Designing a nanobody against a thioredoxin domain protein

The target was a thioredoxin domain-containing protein from the Parcubacteria group.

Target sequence: MTIMKIIKFTALWCADCIVMRKTWVEISETFPQLEIEEYDFDEHEDVLKNYDVKKVPLTIFLDAEGNEVLRLEGMQNKKDLMEIIEQNLK

Starting nanobody, numbered sequentially along the chain: QVQLQESGGGLVQAGGSLRVSCAASGRTSSIRTVAWFRQAPGKEREFLAAMIAERIKDYGDSVRGRFTISRDYAKNSVDLQLDGLRPEDTAVYYCAADLRVLIRFPEEPFSYWGQGTQVTVSS

The predicted pose of the binder on its target:
């Protein structure tokens, strides 16, 4: 098992984040054991600094120990995200 | 069943750019991860970038913002554009591939490796 948690950063003004909303709903429904945390880019200065967040959308994958194992900047294709999660979540 | 061949290495002046290419042959439709590494003499192999699944890109911290991974569908290759080159970028650059979707680098063993292409950056 490689992935335990996803942290994603979004904003209300972020068009790509809005487009991805239904993708994230489908992911959460397909993988109910996956922890997904979301932080608003405008509201969580300490978390943003901790993860060196410079722009949104940003998707970070963490292992069971909390280590960053994948960092995806910008809009992502749903099929690719589902494939990564499916092959690395256990 | 998959063979990888790197090309595009050479000598370049500091501040310059170079493009290295990884051409795959054999069962290429089964490849799900392609990655670039480098190794300088006396150093450990360093992860640079990966193309994961169809279009997902991941970068090592030391090269994020300077190197760009891309897929060339016409040449059936995965290329790494090396910009802002420095003498410390001098190394053998290796292409690796796997039929699995790999996300942990450099800790995951890759099944297929190229022989490498030398990149030398002079001051």

All structures and binding changes described here were predicted by computer, and none was measured in the lab.

The first design combined R55K in the nanobody's CDR2 with I103D in CDR3. Arg55 had a backbone hydrogen bond with the target's Asp80, and Ile103 lay against the target's Ile3 and Asn88. Per the model, binding weakened relative to the starting design, which was kept. No reliable pose emerged. Placing a charge beside a hydrophobic side chain may have been costly, but the two replacements could not be separated.

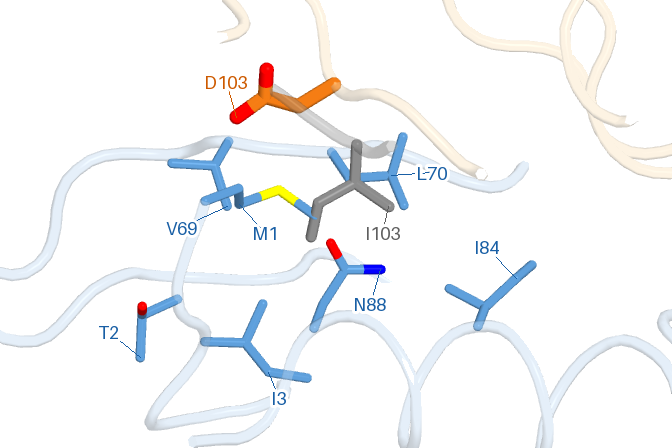
I103D near the target's Ile3, Val69, Leu70 and Asn88, with the old side chain gray, the new one orange and target residues blue. Only one of the repeated predictions is pictured each time, with dashes for its possible hydrogen bonds; the discussion ignores those that don't recur across predictions.

The next design paired E54L in CDR2 with R100N in CDR3. Glu54 had a backbone hydrogen bond with the target's Asp80, while Arg100 only grazed its Gln87. This pair was flagged as probably looser than the starting design and was dropped. The model could not place the binder with confidence, leaving no contacts to explain the decline.

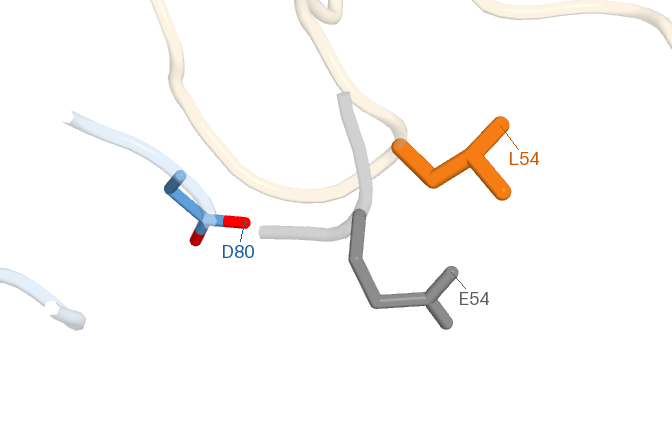
E54L beside the target's Asp80.

V101I and I103V came together in CDR3. Val101 rested on Glu83, Ile84 and Gln87 of a target helix, with backbone hydrogen bonds to Gln87 and Asn88, and Ile103 touched Ile3 and Asn88. Following these replacements, the complex showed essentially unchanged predicted binding, so neither was kept. Ile101 preserved valine's contacts, while Val103 shifted to the target's Val69 and Leu70. The binder's Arg104 gained a salt bridge with the target's Glu68, perhaps offset by like charges drawing together elsewhere and by Ala53 and Glu54 losing the target's Asp80.

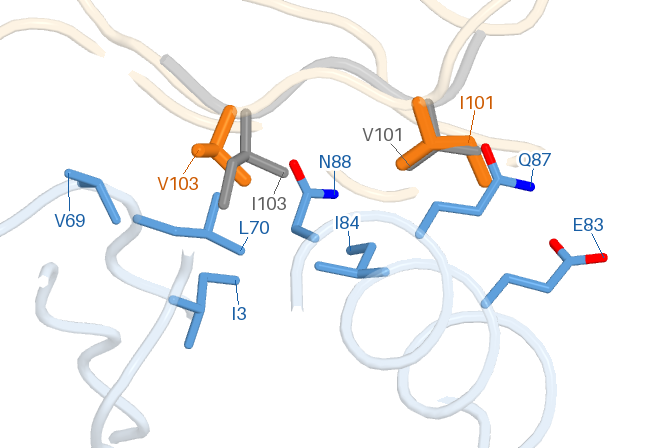
V101I and I103V among the target's Val69, Leu70, Ile84, Gln87 and Asn88.

R104P replaced a CDR3 arginine that lay against the target's Val69. The computed verdict for binding was no real change, and the starting design stayed. Proline made no lasting contact, and the binder's Arg64 settled against the target's similarly charged Arg71. The arginine at 104 appeared dispensable here.

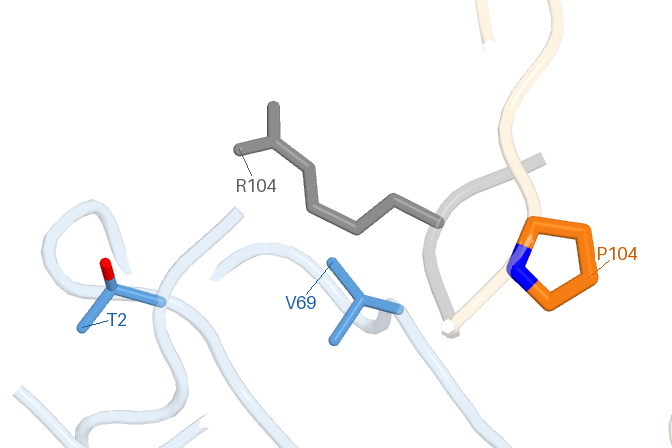
R104P near the target's Thr2 and Val69.

R32S and R104Y followed. Arg32, in CDR1, formed a salt bridge with the target's Glu83, and Arg104 touched its Val69. Carrying both, the nanobody was predicted to be a weaker binder than the starting design, and the pair was discarded. Its pose was uncertain, so the cause could not be traced to either position.

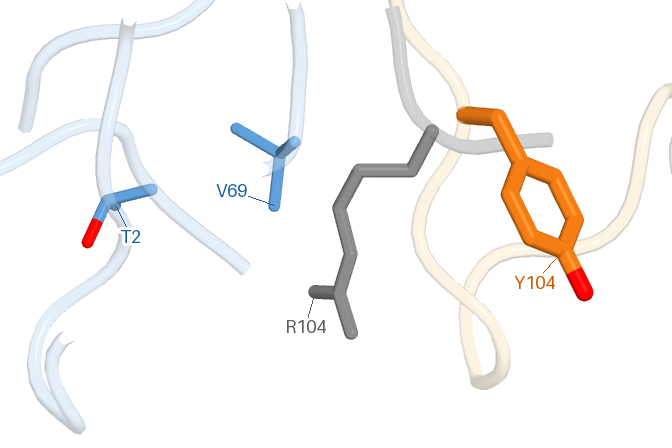
R104Y near the target's Thr2 and Val69.

I56R changed a CDR2 isoleucine nestled among the target's Leu72, Asp80, Leu81 and Ile84. Modelled binding moved downward from the starting design, so isoleucine stayed. There was no dependable pose. Even with Asp80 nearby, a long, charged side chain probably fitted badly into this mostly hydrophobic spot.

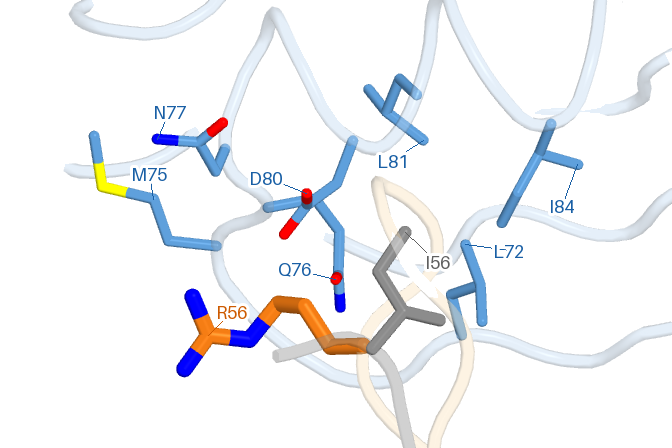
I56R laid onto the earlier design's pose, with the target's Leu72, Asp80, Leu81 and Ile84.

I56H put a histidine in place of the same isoleucine, amid the same target residues. It was flagged as probably looser than the starting design and was also dropped. Again the model found no convincing arrangement. The ring's polarity or its shape could have been the obstacle.

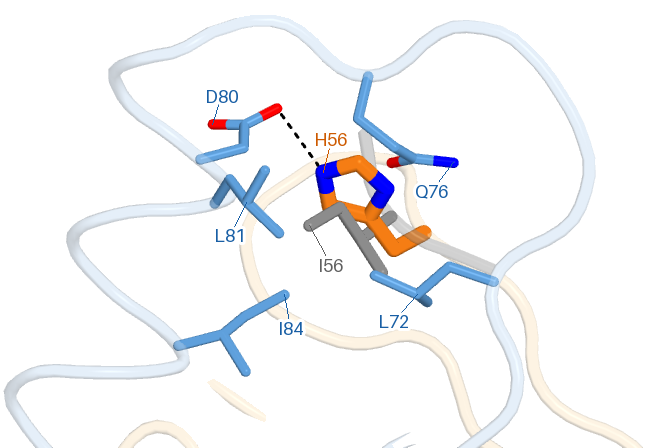
I56H among the target's Leu72, Asp80, Leu81 and Ile84.

R32P removed the arginine that paired with the target's Glu83. Afterward, the complex showed about the same predicted binding as the starting design, which remained in place. The nanobody, however, docked differently, with Pro32 against the target's Leu70 and Ile84. The tie therefore said little about the salt bridge's worth in the original pose.

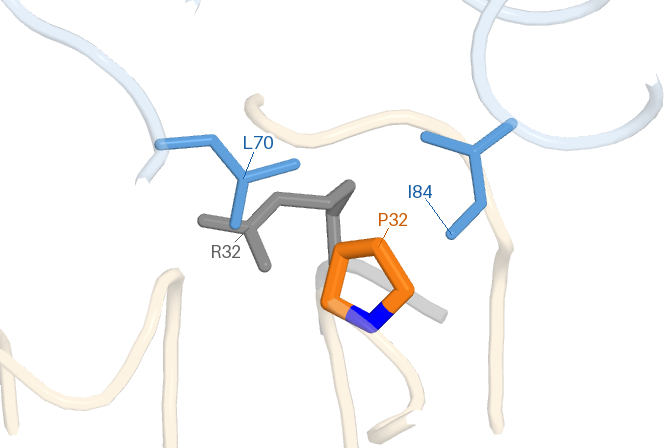
R32P with the target's Leu70 and Ile84, the old binder laid onto the new pose.

R100K was then combined with R104Y. Arg100 brushed the target's Gln87, and Arg104 leaned on its Val69. The model's verdict was little change in binding, and the pair was not adopted. Lys100 stayed at the fringe of Gln87, while Tyr104 kept Val69 and reached the target's Met1. Tyrosine being tolerated here cast some suspicion on R32S in the earlier pairing, without isolating it.

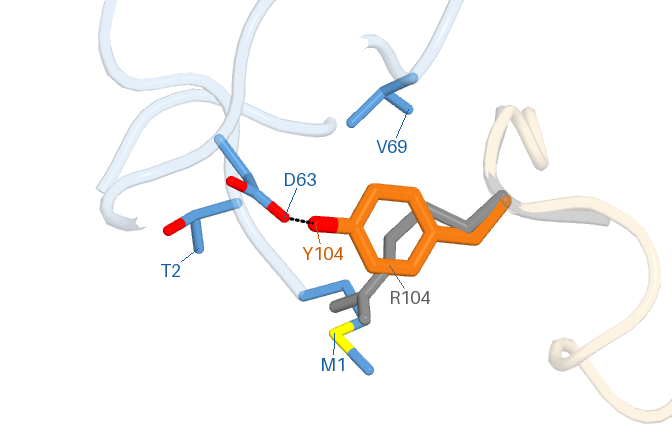
R104Y near the target's Met1, Asp63 and Val69.

I56F returned to the isoleucine surrounded by the target's Leu72, Asp80, Leu81 and Ile84. With phenylalanine, the nanobody was expected to bind more weakly than the starting design, so it was set aside. No trustworthy pose was found. Since a nonpolar ring had failed alongside arginine and histidine, bulk looked like the shared problem.

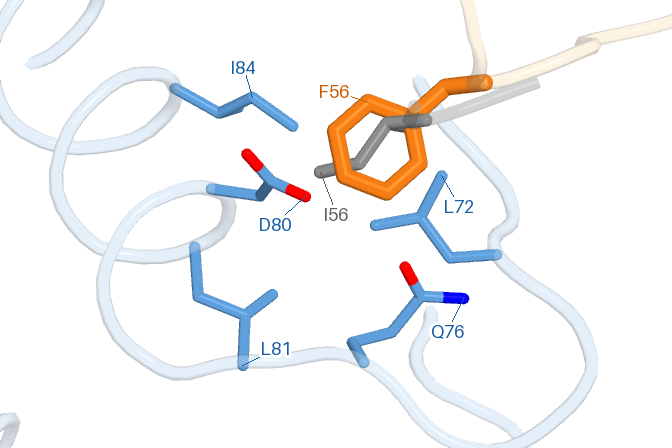
I56F among the target's Leu72, Asp80, Leu81 and Ile84.

D58T replaced a CDR2 aspartate that sat against Leu70, on a strand of the target. Per the model, binding rose above that of the starting design, making this the best design so far. Thr58 kept the Leu70 contact and added a hydrogen bond to the backbone of the target's Arg71. The binder's Ile52 also reached Leu70, and Ile103 reached Val69. Threonine likely suited the strand because it offers both a methyl group for the leucine and a hydroxyl for the backbone, without a charge to bury.

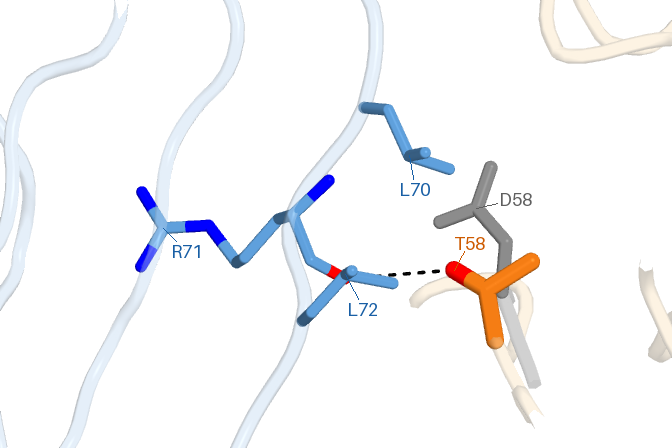
D58T beside the target's Leu70, Arg71 and Leu72.

On that background, I56V shortened the isoleucine that touched the target's Leu72, Asp80, Leu81 and Ile84. It was flagged as probably tighter than the best design so far and was carried forward. Val56 no longer reached Leu81 but held the rest. Together with the larger replacements, this suggested a cramped site where a small hydrophobic side chain sits most comfortably.

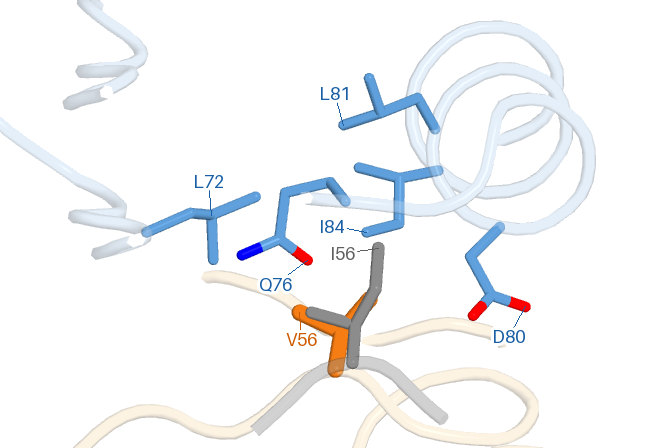
I56V among the target's Leu72, Asp80, Leu81 and Ile84.

V101L altered the valine that lay on the target's Glu83, Ile84 and Gln87 and had backbone hydrogen bonds to Gln87 and Asn88. The complex then showed impaired predicted binding against the best design so far, and valine stayed. Leu101 lost Ile84 and those hydrogen bonds, and the binder's Glu54 lost its bond to the target's Asp80. Isoleucine had preserved this position's contacts, so branching close to the backbone, which it shares with valine, may be what fits the helix.

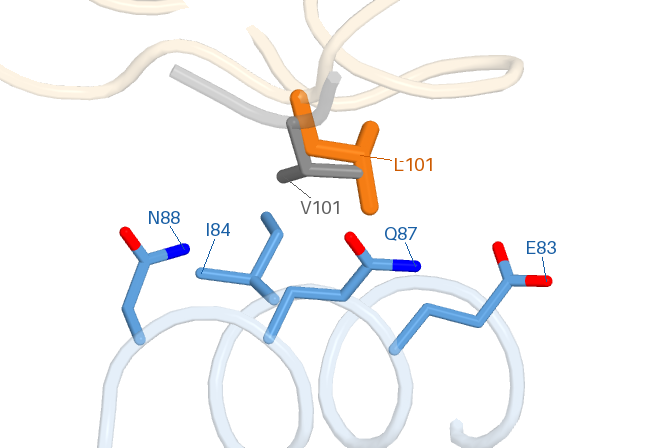
V101L against the target's Glu83, Ile84, Gln87 and Asn88.

P109Y changed a CDR3 proline with no consistent target contact. The computed verdict was an improvement over the best design so far, and tyrosine was kept. Tyr109 made no lasting contact either, but the binder's Phe105 now rested on the target's Leu70, and Arg55 on its Asp80. The benefit was presumably indirect, perhaps through a reshaped CDR3 loop.

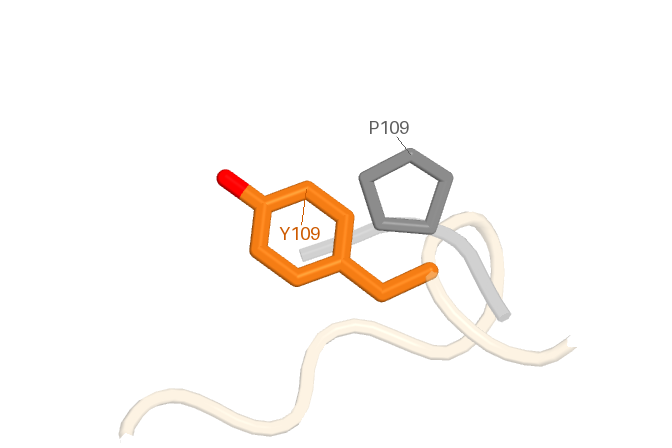
P109Y, with no target residue close enough to be drawn.

A53L in CDR2 was joined by L99F in CDR3. Ala53 touched the target's Asp80, while Leu99 had no regular contact. Carrying both, the nanobody was predicted to bind more strongly than the best design so far, and took its place. Leu53 spanned the target's Asp80 and Glu83, and Phe99 remained off the target. Meanwhile, the binder's Arg55 lost its packing and backbone hydrogen bond with Asp80, and Val101 left Glu83. Wider coverage of the helix by leucine may have helped, but neither replacement was tried alone.

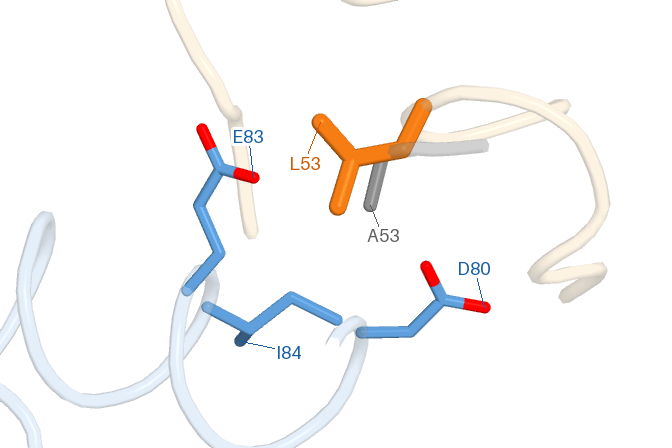
A53L beside the target's Asp80, Glu83 and Ile84.

R32K replaced the CDR1 arginine, which by now only skimmed the target's Glu83. Modelled binding moved neither up nor down to any clear degree, and the best design so far stood. Lys32 had no stable contact, suggesting that this position contributed little by this stage.

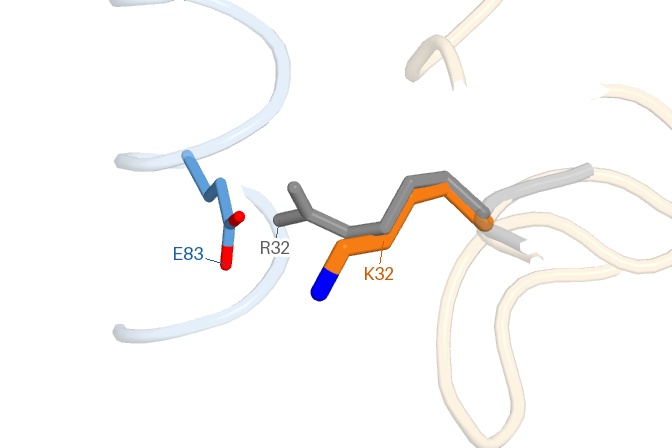
R32K near the target's Glu83.

F105L changed the CDR3 phenylalanine resting on the target's Leu70. It was flagged as probably looser than the best design so far and was not kept. Leu105 fell out of steady contact, and the binder's Arg104 lost the target's Val69. The larger ring was probably needed to reach Leu70 and support this stretch of the loop.

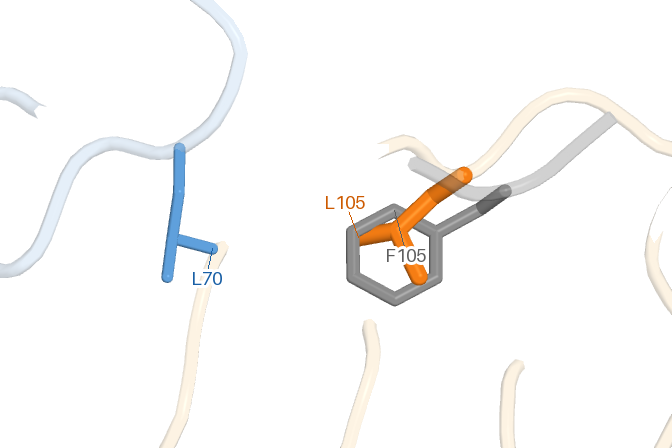
F105L near the target's Leu70.

The best design overall carried A53L, I56V, D58T, L99F and P109Y. It had a confidently modelled interface and was predicted to bind far better than the starting nanobody.

Final sequence: QVQLQESGGGLVQAGGSLRVSCAASGRTSSIRTVAWFRQAPGKEREFLAAMILERVKTYGDSVRGRFTISRDYAKNSVDLQLDGLRPEDTAVYYCAADFRVLIRFPEEYFSYWGQGTQVTVSS

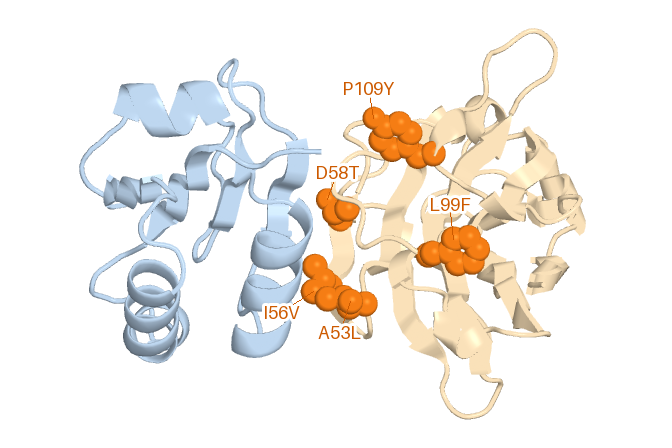
The whole final complex, with the target pale blue, the binder pale orange and side chains that differ from the start as orange spheres.

The predictions favored a binder that covers the target's hydrophobic Leu70, Leu72 and Ile84, where a strand and a helix lie together. In CDR2, that meant Ile52 on Leu70 and Ile84, a small valine at 56 against Leu72 and Ile84, and threonine at 58 bonding to the backbone of Arg71. In CDR3, it meant Val101 on the helix with a backbone hydrogen bond to Asn88, a nonpolar residue at 103 by Ile3 and Leu70, and an aromatic Phe105 on Leu70. Tyrosine at 109 was favored without steady target contact, and Leu53 and Phe99 were favored as a pair.

Salt bridges bordered this patch in the final model, linking the binder's Arg55, Arg64 and Arg104 to the target's Asp80, Glu73 and Asp63, respectively, although none was tested on its own. The predictions argued against bulky side chains at 56, leucine at 101 or 105 and, less certainly, a negative charge at 103. Above all, they favored side chains whose size and shape match the hydrophobic patch closely.